Client: The target is a DUF4286 domain-containing protein from unclassified Bacteroidales, possibly just one domain of it.

Target sequence: MIIFNTTYHVDDEIHSDYLDYIRSTFIPQALESGFLYEARLARIVAQHNEPGTSYSLQFRVKNSDTLRLWLNTSGDSLNKELVARFGSKIAGFVTLLEEID

Starting antibody Fv, numbered sequentially along each chain: VH: DVQLQESGPSLVKPSQTLSLTCSVTGDSISNFIPSWIRKFPGNRLEYMGYVLDSGYTYYNPSLKSRISITRDTSKNQYYLDLNSVTTEDTATYYCANRSLDYWGQGTLVTVSA VL: DIVLTQSPATLSVTPGNSVSLSCRASQSVYSFLHWYQQKSHESPRLLIKFADQLESGIPSRFSGSGSGTDFTLSINSVETEDFGMYFCQQSFGELITFGGGTKLEIK

A model of the two together, with the target as the first chain:
């Protein structure tokens, strides 16, 4: 089991719209396939005086093969819709996490 | 059709600032994330950074002290300033979106005394 | 930084034959690996995204495979318009990096 993490920097002017879209549209659609589960959305606490706010969106997924299947079947188009909606007001990147006992 | 076109000087002297403009037609620079990439002699590509609508920037750590990327939405343009250039900054410079599916034609900039 | 190593540096092929190009990452990029073509005097063109997803408008003779650290771009029945440079690019983490390229040339 791995954690699929996406970090997005979000301009201040649209952070409420971003959170509303993530909660009402992105997360429900990402969970539809059953490949991703246990969504967690968090604000990243910044120690710098940078404009905007970064958010971490995490999903659990069985393994990297399951994540690739999700990307190929729905994840790429869902990410494209996110970018199309917010344009040059958000920028993000992906990391993967493994839980350590 | 989205088109990106680089413009600026083709020759810059060492220690000066390299300044380039990307002009965008067919779409607004508010609909994608403006980025700069360069290709060195020998075909090595380097991602330089991006700028958001707010002026928030990300820069390649190797360039962070020397690079500035800015934008002007009213002109549908964005800009690269690279300070204190050396001959090692000789490259073809491309504007692109961050997803790297739209690229400009590229402009060769030579840094030479 | 994630280093992408492409091999071979140059690949000579007769049109009609098939080829495979290799990209190896210094650490796992999972499926976040993409392939580009760049012909002389042109900008790069996206061919394959997420290791194996063909970009719209790209001929089906192009395909991608791999995950983790080892990736392959395959071209079935190379055509004369396919000659040029091929780059891999990774998007795992914040910094985008590129491979050194493979030159595909006529034998």
């Amino acid at each position: 089991m791995i954690i699929f993490n996406t970090t997005y920097h979000v301009d201040d002017e649209i952070h409420s719209d971003y959170l509303d879209y993530i909660r009402s549209t992105f997360i429900p659609q990402a969970l539809e396939s059953g490949f991703l589960y246990e969504a967690r959305l968090a604000r990243i606490v910044a120690q710098h005086n940078e404009p905007g706010t970064s958010y971490s969106l995490q999903f659990r997924v069985k393994n990297s093969d399951t994540l690739r299947l999700w990307l190929n079947t729905s994840g790429d188009s869902l990410n494209k819709e996110l970018v199309a909606r917010f344009g040059s007001k958000i920028a993000g990147f992906v990391t993967l996490l493994e839980e350590i006992d | 059709d989205v088109q990106l076109q680089e413009s600026g000087p083709s020759l810059v002297k060492p220690s000066q600032t390299l300044s380039l403009t990307c002009s965008v037609t067919g779409d607004s620079i508010s609909n994608f994330i403006p980025s700069w990439i360069r290709k060195f002699p020998g075909n090595r590509l380097e991602y330089m950074g991006y700028v958001l609508d707010s002026g928030y920037t990300y820069y390649n750590p190797s360039l962070k002290s020397r690079i500035s990327i800015t934008r002007d939405t009213s002109k549908n343009q964005y800009y690269l300033d690279l300070n204190s250039v050396t001959t090692e900054d000789t490259a073809t410079y491309y504007c692109a979106n961050r997803s790297l599916d739209y690229w400009g034609q590229g402009t060769l900039v030579t840094v030479s005394a | 930084d994630i280093v992408l190593t492409q091999s071979p540096a140059t690949l000579s092929v007769t049109p009609g034959n098939s080829v495979s190009l290799s990209c190896r990452a210094s650490q796992s990029v999972y499926s976040f690996l993409h392939w580009y073509q760049q012909k002389s005097h042109e900008s790069p063109r996206l061919l394959i995204k997420f290791a194996d997803q063909l970009e719209s408008g790209i001929p089906s003779r192009f395909s991608g495979s791999g995950s983790g650290t080892d990736f392959t771009l395959s071209i079935n029945s190379v055509e004369t318009e396919d000659f040029g440079m091929y780059f891999c690019q990774q998007s795992f983490g914040e910094l985008i990096t590129f491979g050194g390229g493979t030159k595909l040339e006529i034998k």

Consultant: All the structures and binding outcomes discussed here are computed, not measured.

Client: The first step is L:G93Y, in the light chain's CDR-L3. What happens?

Consultant: It is predicted to be severely damaging. L:G93 forms a backbone-to-backbone hydrogen bond with V94, on a strand of the target, whereas tyrosine keeps no lasting contact. Such close backbone pairing probably leaves no room for a ring, or needs glycine's flexibility. The starting design remains the parent, the best so far on which each step builds.

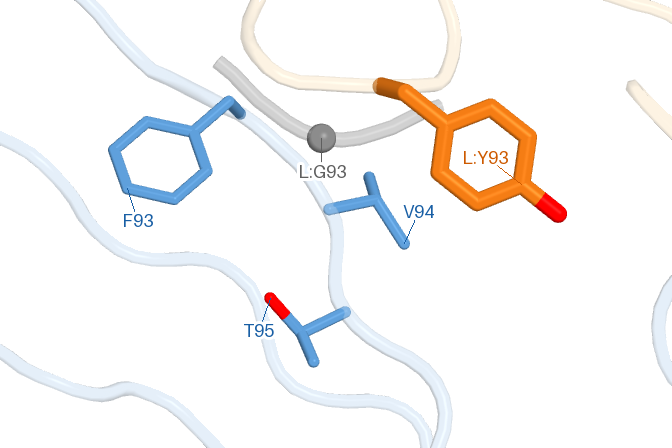
L:G93Y beside target F93, V94 and T95, with the old side chain gray, the new one orange and target residues blue. Dashes in these pictures mark polar contacts in a single prediction; the text counts only contacts that most of the models share.

Client: What about H:L52A, in the heavy chain's CDR-H2?

Consultant: This variant is predicted to bind far more weakly. The leucine rests against target H9, S88, I90 and A91; with alanine, no reliable binding arrangement emerges. A methyl group presumably cannot cover the same surface. Leucine stays.

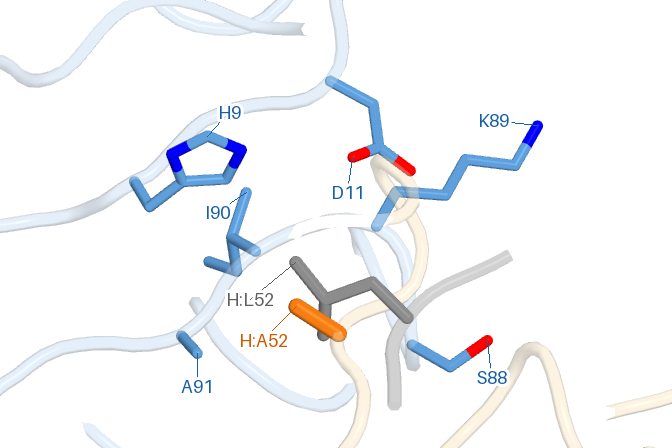
H:L52A overlaid on the parent's pose, with target H9, D11, S88, K89, I90 and A91.

Client: And H:S54D, in the same loop?

Consultant: The predicted effect is strongly negative, so the parent stands. H:S54 sits against target D11 and hydrogen-bonds to it through both backbone and side chain. The aspartate variant cannot be placed with confidence, but it likely trades a small hydrogen-bond donor for a charge that D11 repels.

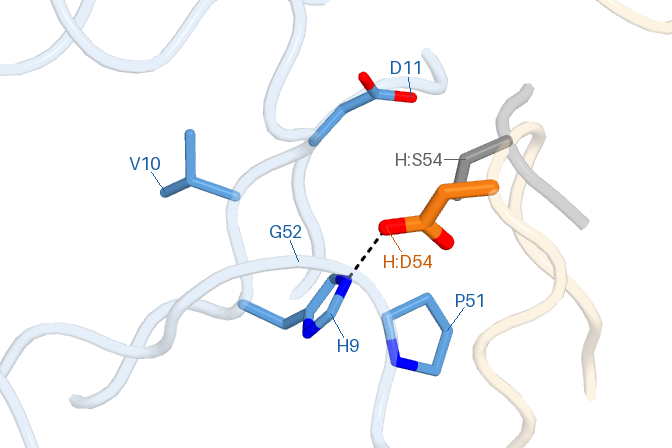
H:S54D with target H9, V10, D11, P51 and G52.

Client: How does H:S99D, in CDR-H3, fare?

Consultant: It is predicted to be advantageous and becomes the parent. The serine has no persistent target contact, the aspartate only grazes target V83, and H:L52 loses its contact with target H9. These changes do not explain the gain.

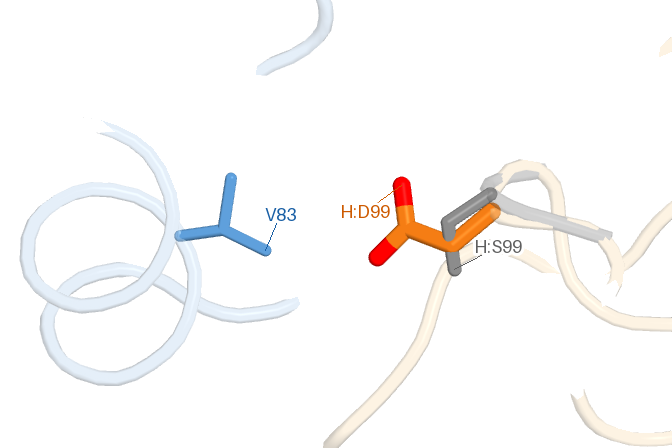
H:S99D with target V83.

Client: What does H:F32Y do in CDR-H1?

Consultant: It is predicted to be tolerated, with no real gain. Either ring just brushes target S88, so the added hydroxyl seems to have little to engage. Nearby, H:L52 regains target H9 but loses S88. The edit is not kept.

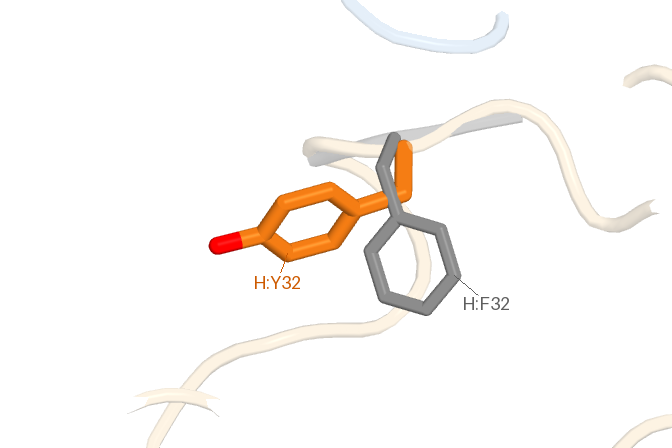
H:F32Y, with no target residue near enough to be drawn.

Client: Back in CDR-H2, what about H:L52V?

Consultant: That is a much poorer predicted binder. The parent's leucine lies against target S88, I90 and A91, while valine yields no dependable pose. Since both alanine and valine fall short, being hydrophobic appears insufficient: the position probably needs leucine's reach. The parent is unchanged.

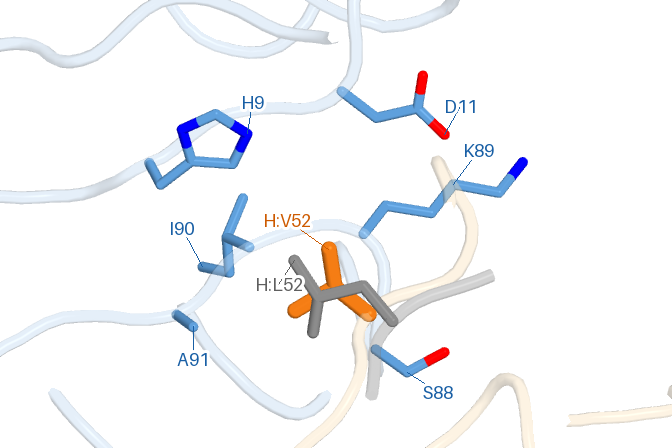
H:L52V with target H9, D11, S88, K89, I90 and A91.

Client: Next is L:F92L, in CDR-L3.

Consultant: This one is predicted to bind more tightly, and it is carried forward. Phenylalanine contacts target T95 and L96; leucine settles against V94 and L96, both aliphatic like itself. L:Y30 also gains packing with target I2 and a hydrogen bond to E98. The smaller side chain may fit the strand better and let the neighboring loop close in.

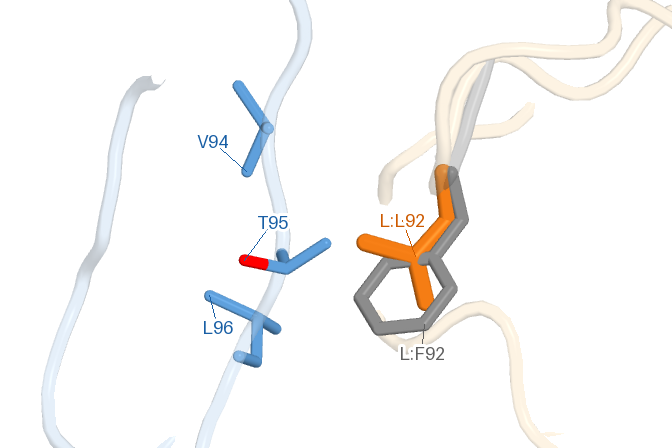
L:F92L with target V94, T95 and L96.

Client: And H:S30N, in CDR-H1?

Consultant: The predicted effect is neutral, and serine stays. Both residues pair with the backbone of target S88, which plausibly makes the side chain secondary. Asparagine adds a further backbone hydrogen bond to S88, but H:F32 and H:D53 each lose one, and H:D53 comes near the like charge of target D11.

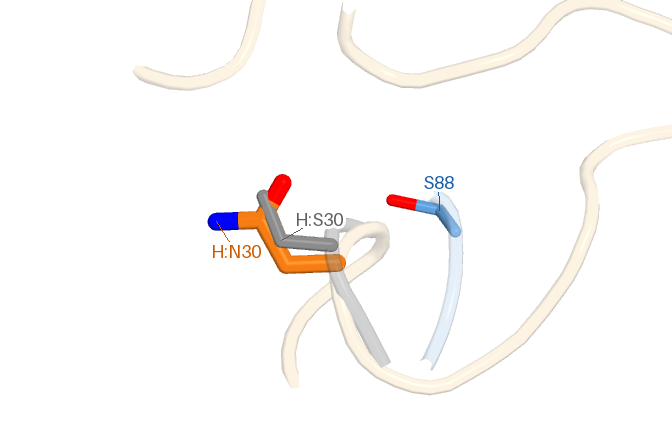
H:S30N with target S88.

Client: What comes of L:L92W?

Consultant: It is far inferior by the score and is dropped. Tryptophan contacts target T95 in place of leucine's V94 and L96. L:Y30 loses target I2, and heavy-chain contacts around target S88 reshuffle. With leucine ahead of phenylalanine and tryptophan well behind leucine, this site seems to prefer a compact aliphatic group to a ring.

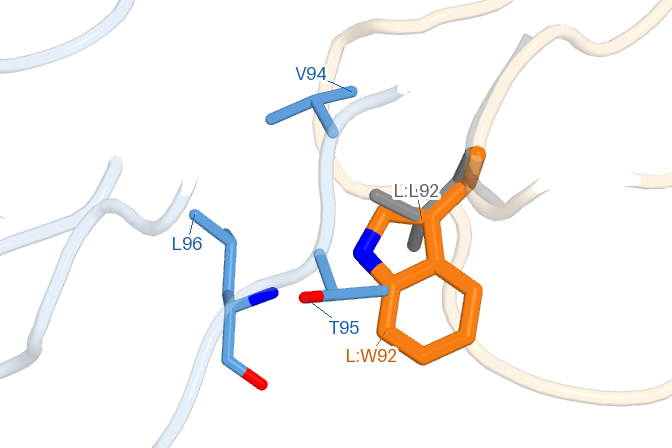
L:L92W with target V94, T95 and L96.

Client: How about H:I33L in CDR-H1 together with H:R98K in CDR-H3?

Consultant: The pair makes a better predicted binder and is the new parent. Isoleucine contacts target A91, and leucine reaches S88 as well. Lysine preserves arginine's hydrogen bond to the backbone of target G92 and adds packing against A91. Backbone hydrogen bonds to S88 are gained at H:I29 and H:S30 and lost at H:F32 and H:D53, while the acidic neighbor of H:D53 switches from target E13 to D11. A snugger fit around A91 may explain the gain, but neither edit can be credited alone.

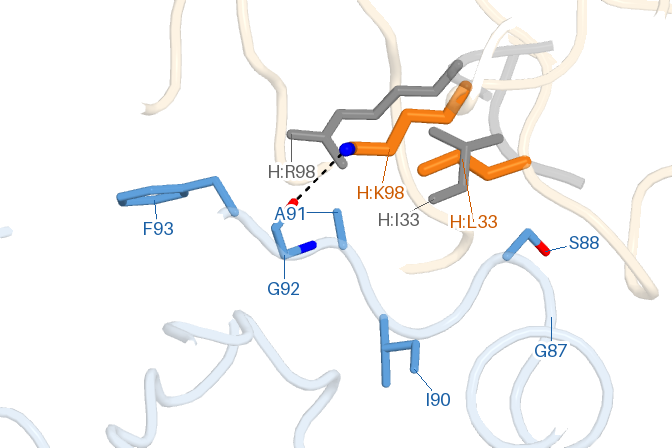
H:I33L and H:R98K with target G87, S88, I90, A91, G92 and F93.

Client: What about H:Y56G in CDR-H2 with L:F32R in CDR-L1?

Consultant: Together they are predicted to be highly damaging, and both are discarded. In the parent, H:Y56 lies against target H9 and E50, and L:F32 covers a hydrophobic patch of L67, L71, V94 and L96. The variant has no trustworthy pose. Glycine removes a packing surface and arginine brings charge to an oily patch, so either or both could be responsible.

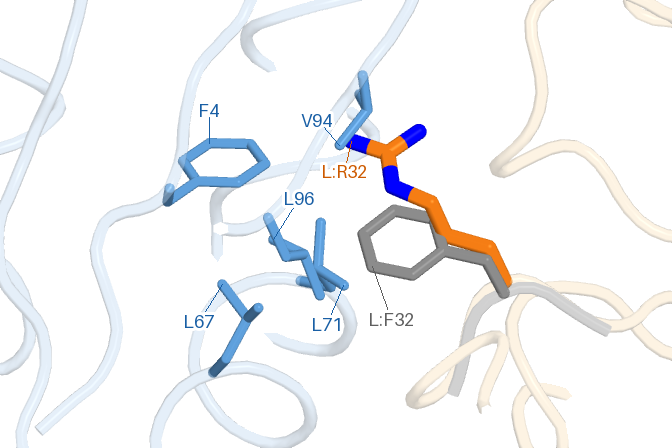
L:F32R overlaid on the parent's pose, with target F4, L67, L71, V94 and L96.

Client: And L:K49R, in the framework?

Consultant: It is predicted to be tolerated, though no better, so lysine remains. Arginine retains the salt bridge with target D76, without lysine's packing against it, and is still near the like-charged target K80. Either positive side chain appears to serve.

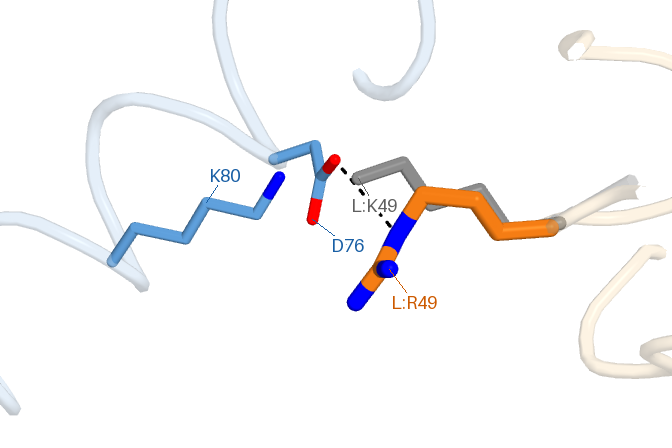
L:K49R with target D76 and K80.

Client: What does H:N31R do in CDR-H1?

Consultant: Predicted binding is essentially unchanged. Like asparagine, arginine only skims target V83, A84 and G87, none of which offers an opposite charge. H:S30 loses a backbone hydrogen bond to target S88 at no evident cost. The edit is set aside.

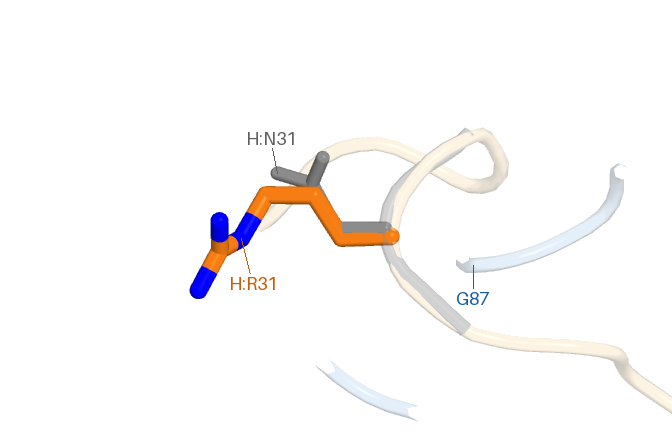
H:N31R with target G87.

Client: Suppose H:S54W is combined with L:K49R.

Consultant: The combination is predicted to bind more weakly and is not adopted. Tryptophan spreads over target H9, V10, D11, P51, G52 and K89 and hydrogen-bonds to the K89 backbone, while H:Y56 and L:E94 gain hydrogen bonds to H9. However, serine's hydrogen bonds to D11 disappear. L:R49 again bridges to target D76, and since that edit is neutral alone, tryptophan is the likely cause. Read alongside H:S54D, this suggests that serine's pairing with D11 is worth more than a broader footprint.

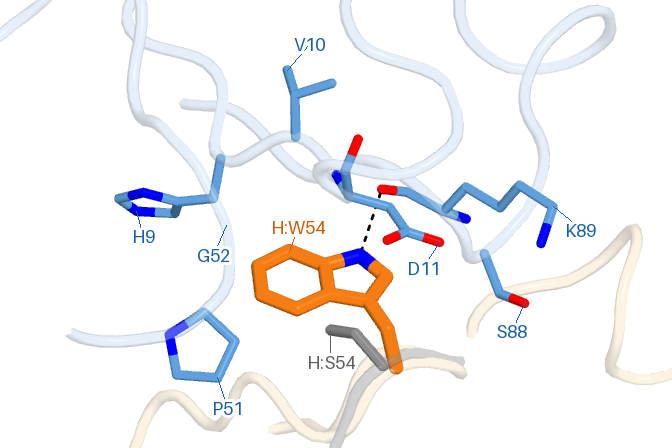
H:S54W with target H9, V10, D11, P51, G52, S88 and K89.

Client: And H:L33Y with H:Y50K, in CDR-H1 and CDR-H2?

Consultant: The predicted effect is sharply negative, and the parent is retained. H:Y33 contacts target S88 and A91 as leucine does, but H:K50 merely grazes A91 and G92, where tyrosine packs against A91. H:K98 shifts toward target V83, losing both A91 and its hydrogen bond to G92. Added bulk or a second nearby positive charge could displace it; the two edits cannot be separated.

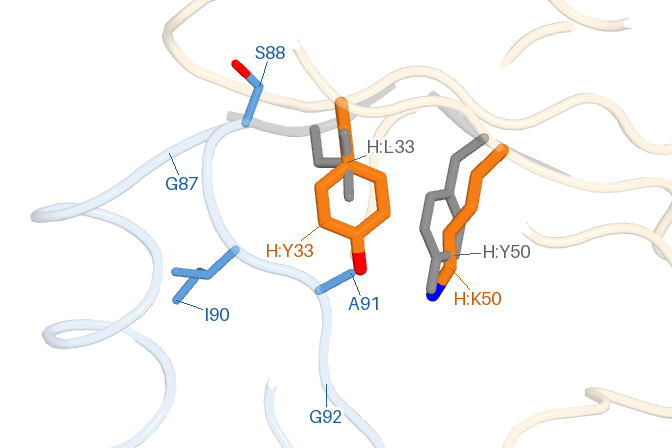
H:L33Y and H:Y50K with target G87, S88, I90, A91 and G92.

Client: Which design is best overall?

Consultant: The one carrying H:I33L, H:R98K, H:S99D and L:F92L. It is a far better predicted binder than the start, and its interface is modelled with confidence.

Its sequence is: VH: DVQLQESGPSLVKPSQTLSLTCSVTGDSISNFLPSWIRKFPGNRLEYMGYVLDSGYTYYNPSLKSRISITRDTSKNQYYLDLNSVTTEDTATYYCANKDLDYWGQGTLVTVSA VL: DIVLTQSPATLSVTPGNSVSLSCRASQSVYSFLHWYQQKSHESPRLLIKFADQLESGIPSRFSGSGSGTDFTLSINSVETEDFGMYFCQQSLGELITFGGGTKLEIK

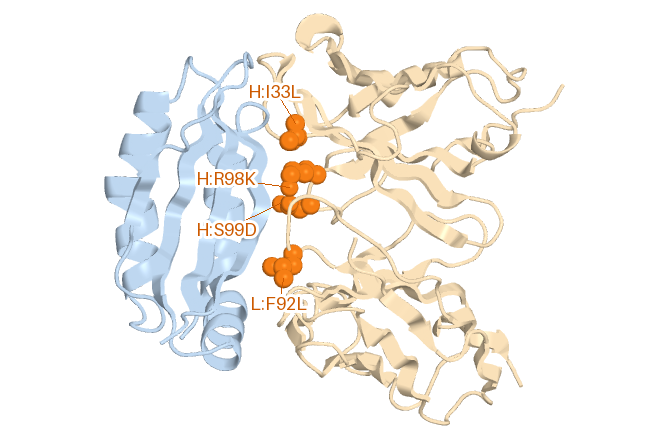
The whole final complex, with the target pale blue, the binder pale orange and side chains that differ from the start as orange spheres.

Client: So what does this target want from a binder?

Consultant: The predictions favor a close fit along the target's stretch from S88 to L96. H:S30, H:D53 and H:R71 hydrogen-bond to S88, and H:L33, H:Y50, H:L52 and H:K98 surround A91, with the lysine bonding to the G92 backbone. Further along, they favor glycine at L:93 for backbone pairing with V94, and leucine at L:92. Aspartate at H:99 is also favored, for unclear reasons.

On the flanks, the model pairs the small hydroxyl of H:S54 with target D11 and sets aromatic rings at L:F32 and L:F50 against the helix bearing L71. Salt bridges join L:K49 to target D76, L:D52 to R68 and H:D101 to K80, though the last two go untested. The edits at H:30, H:31 and H:32 make little difference.

The predictions argue against shortening H:L52, putting large rings at L:92 or L:93, and replacing H:S54 with an acidic or bulky residue. Swapping the packing rings at L:F32 or H:Y50 for positive charges also looks risky, although that evidence comes only from paired edits.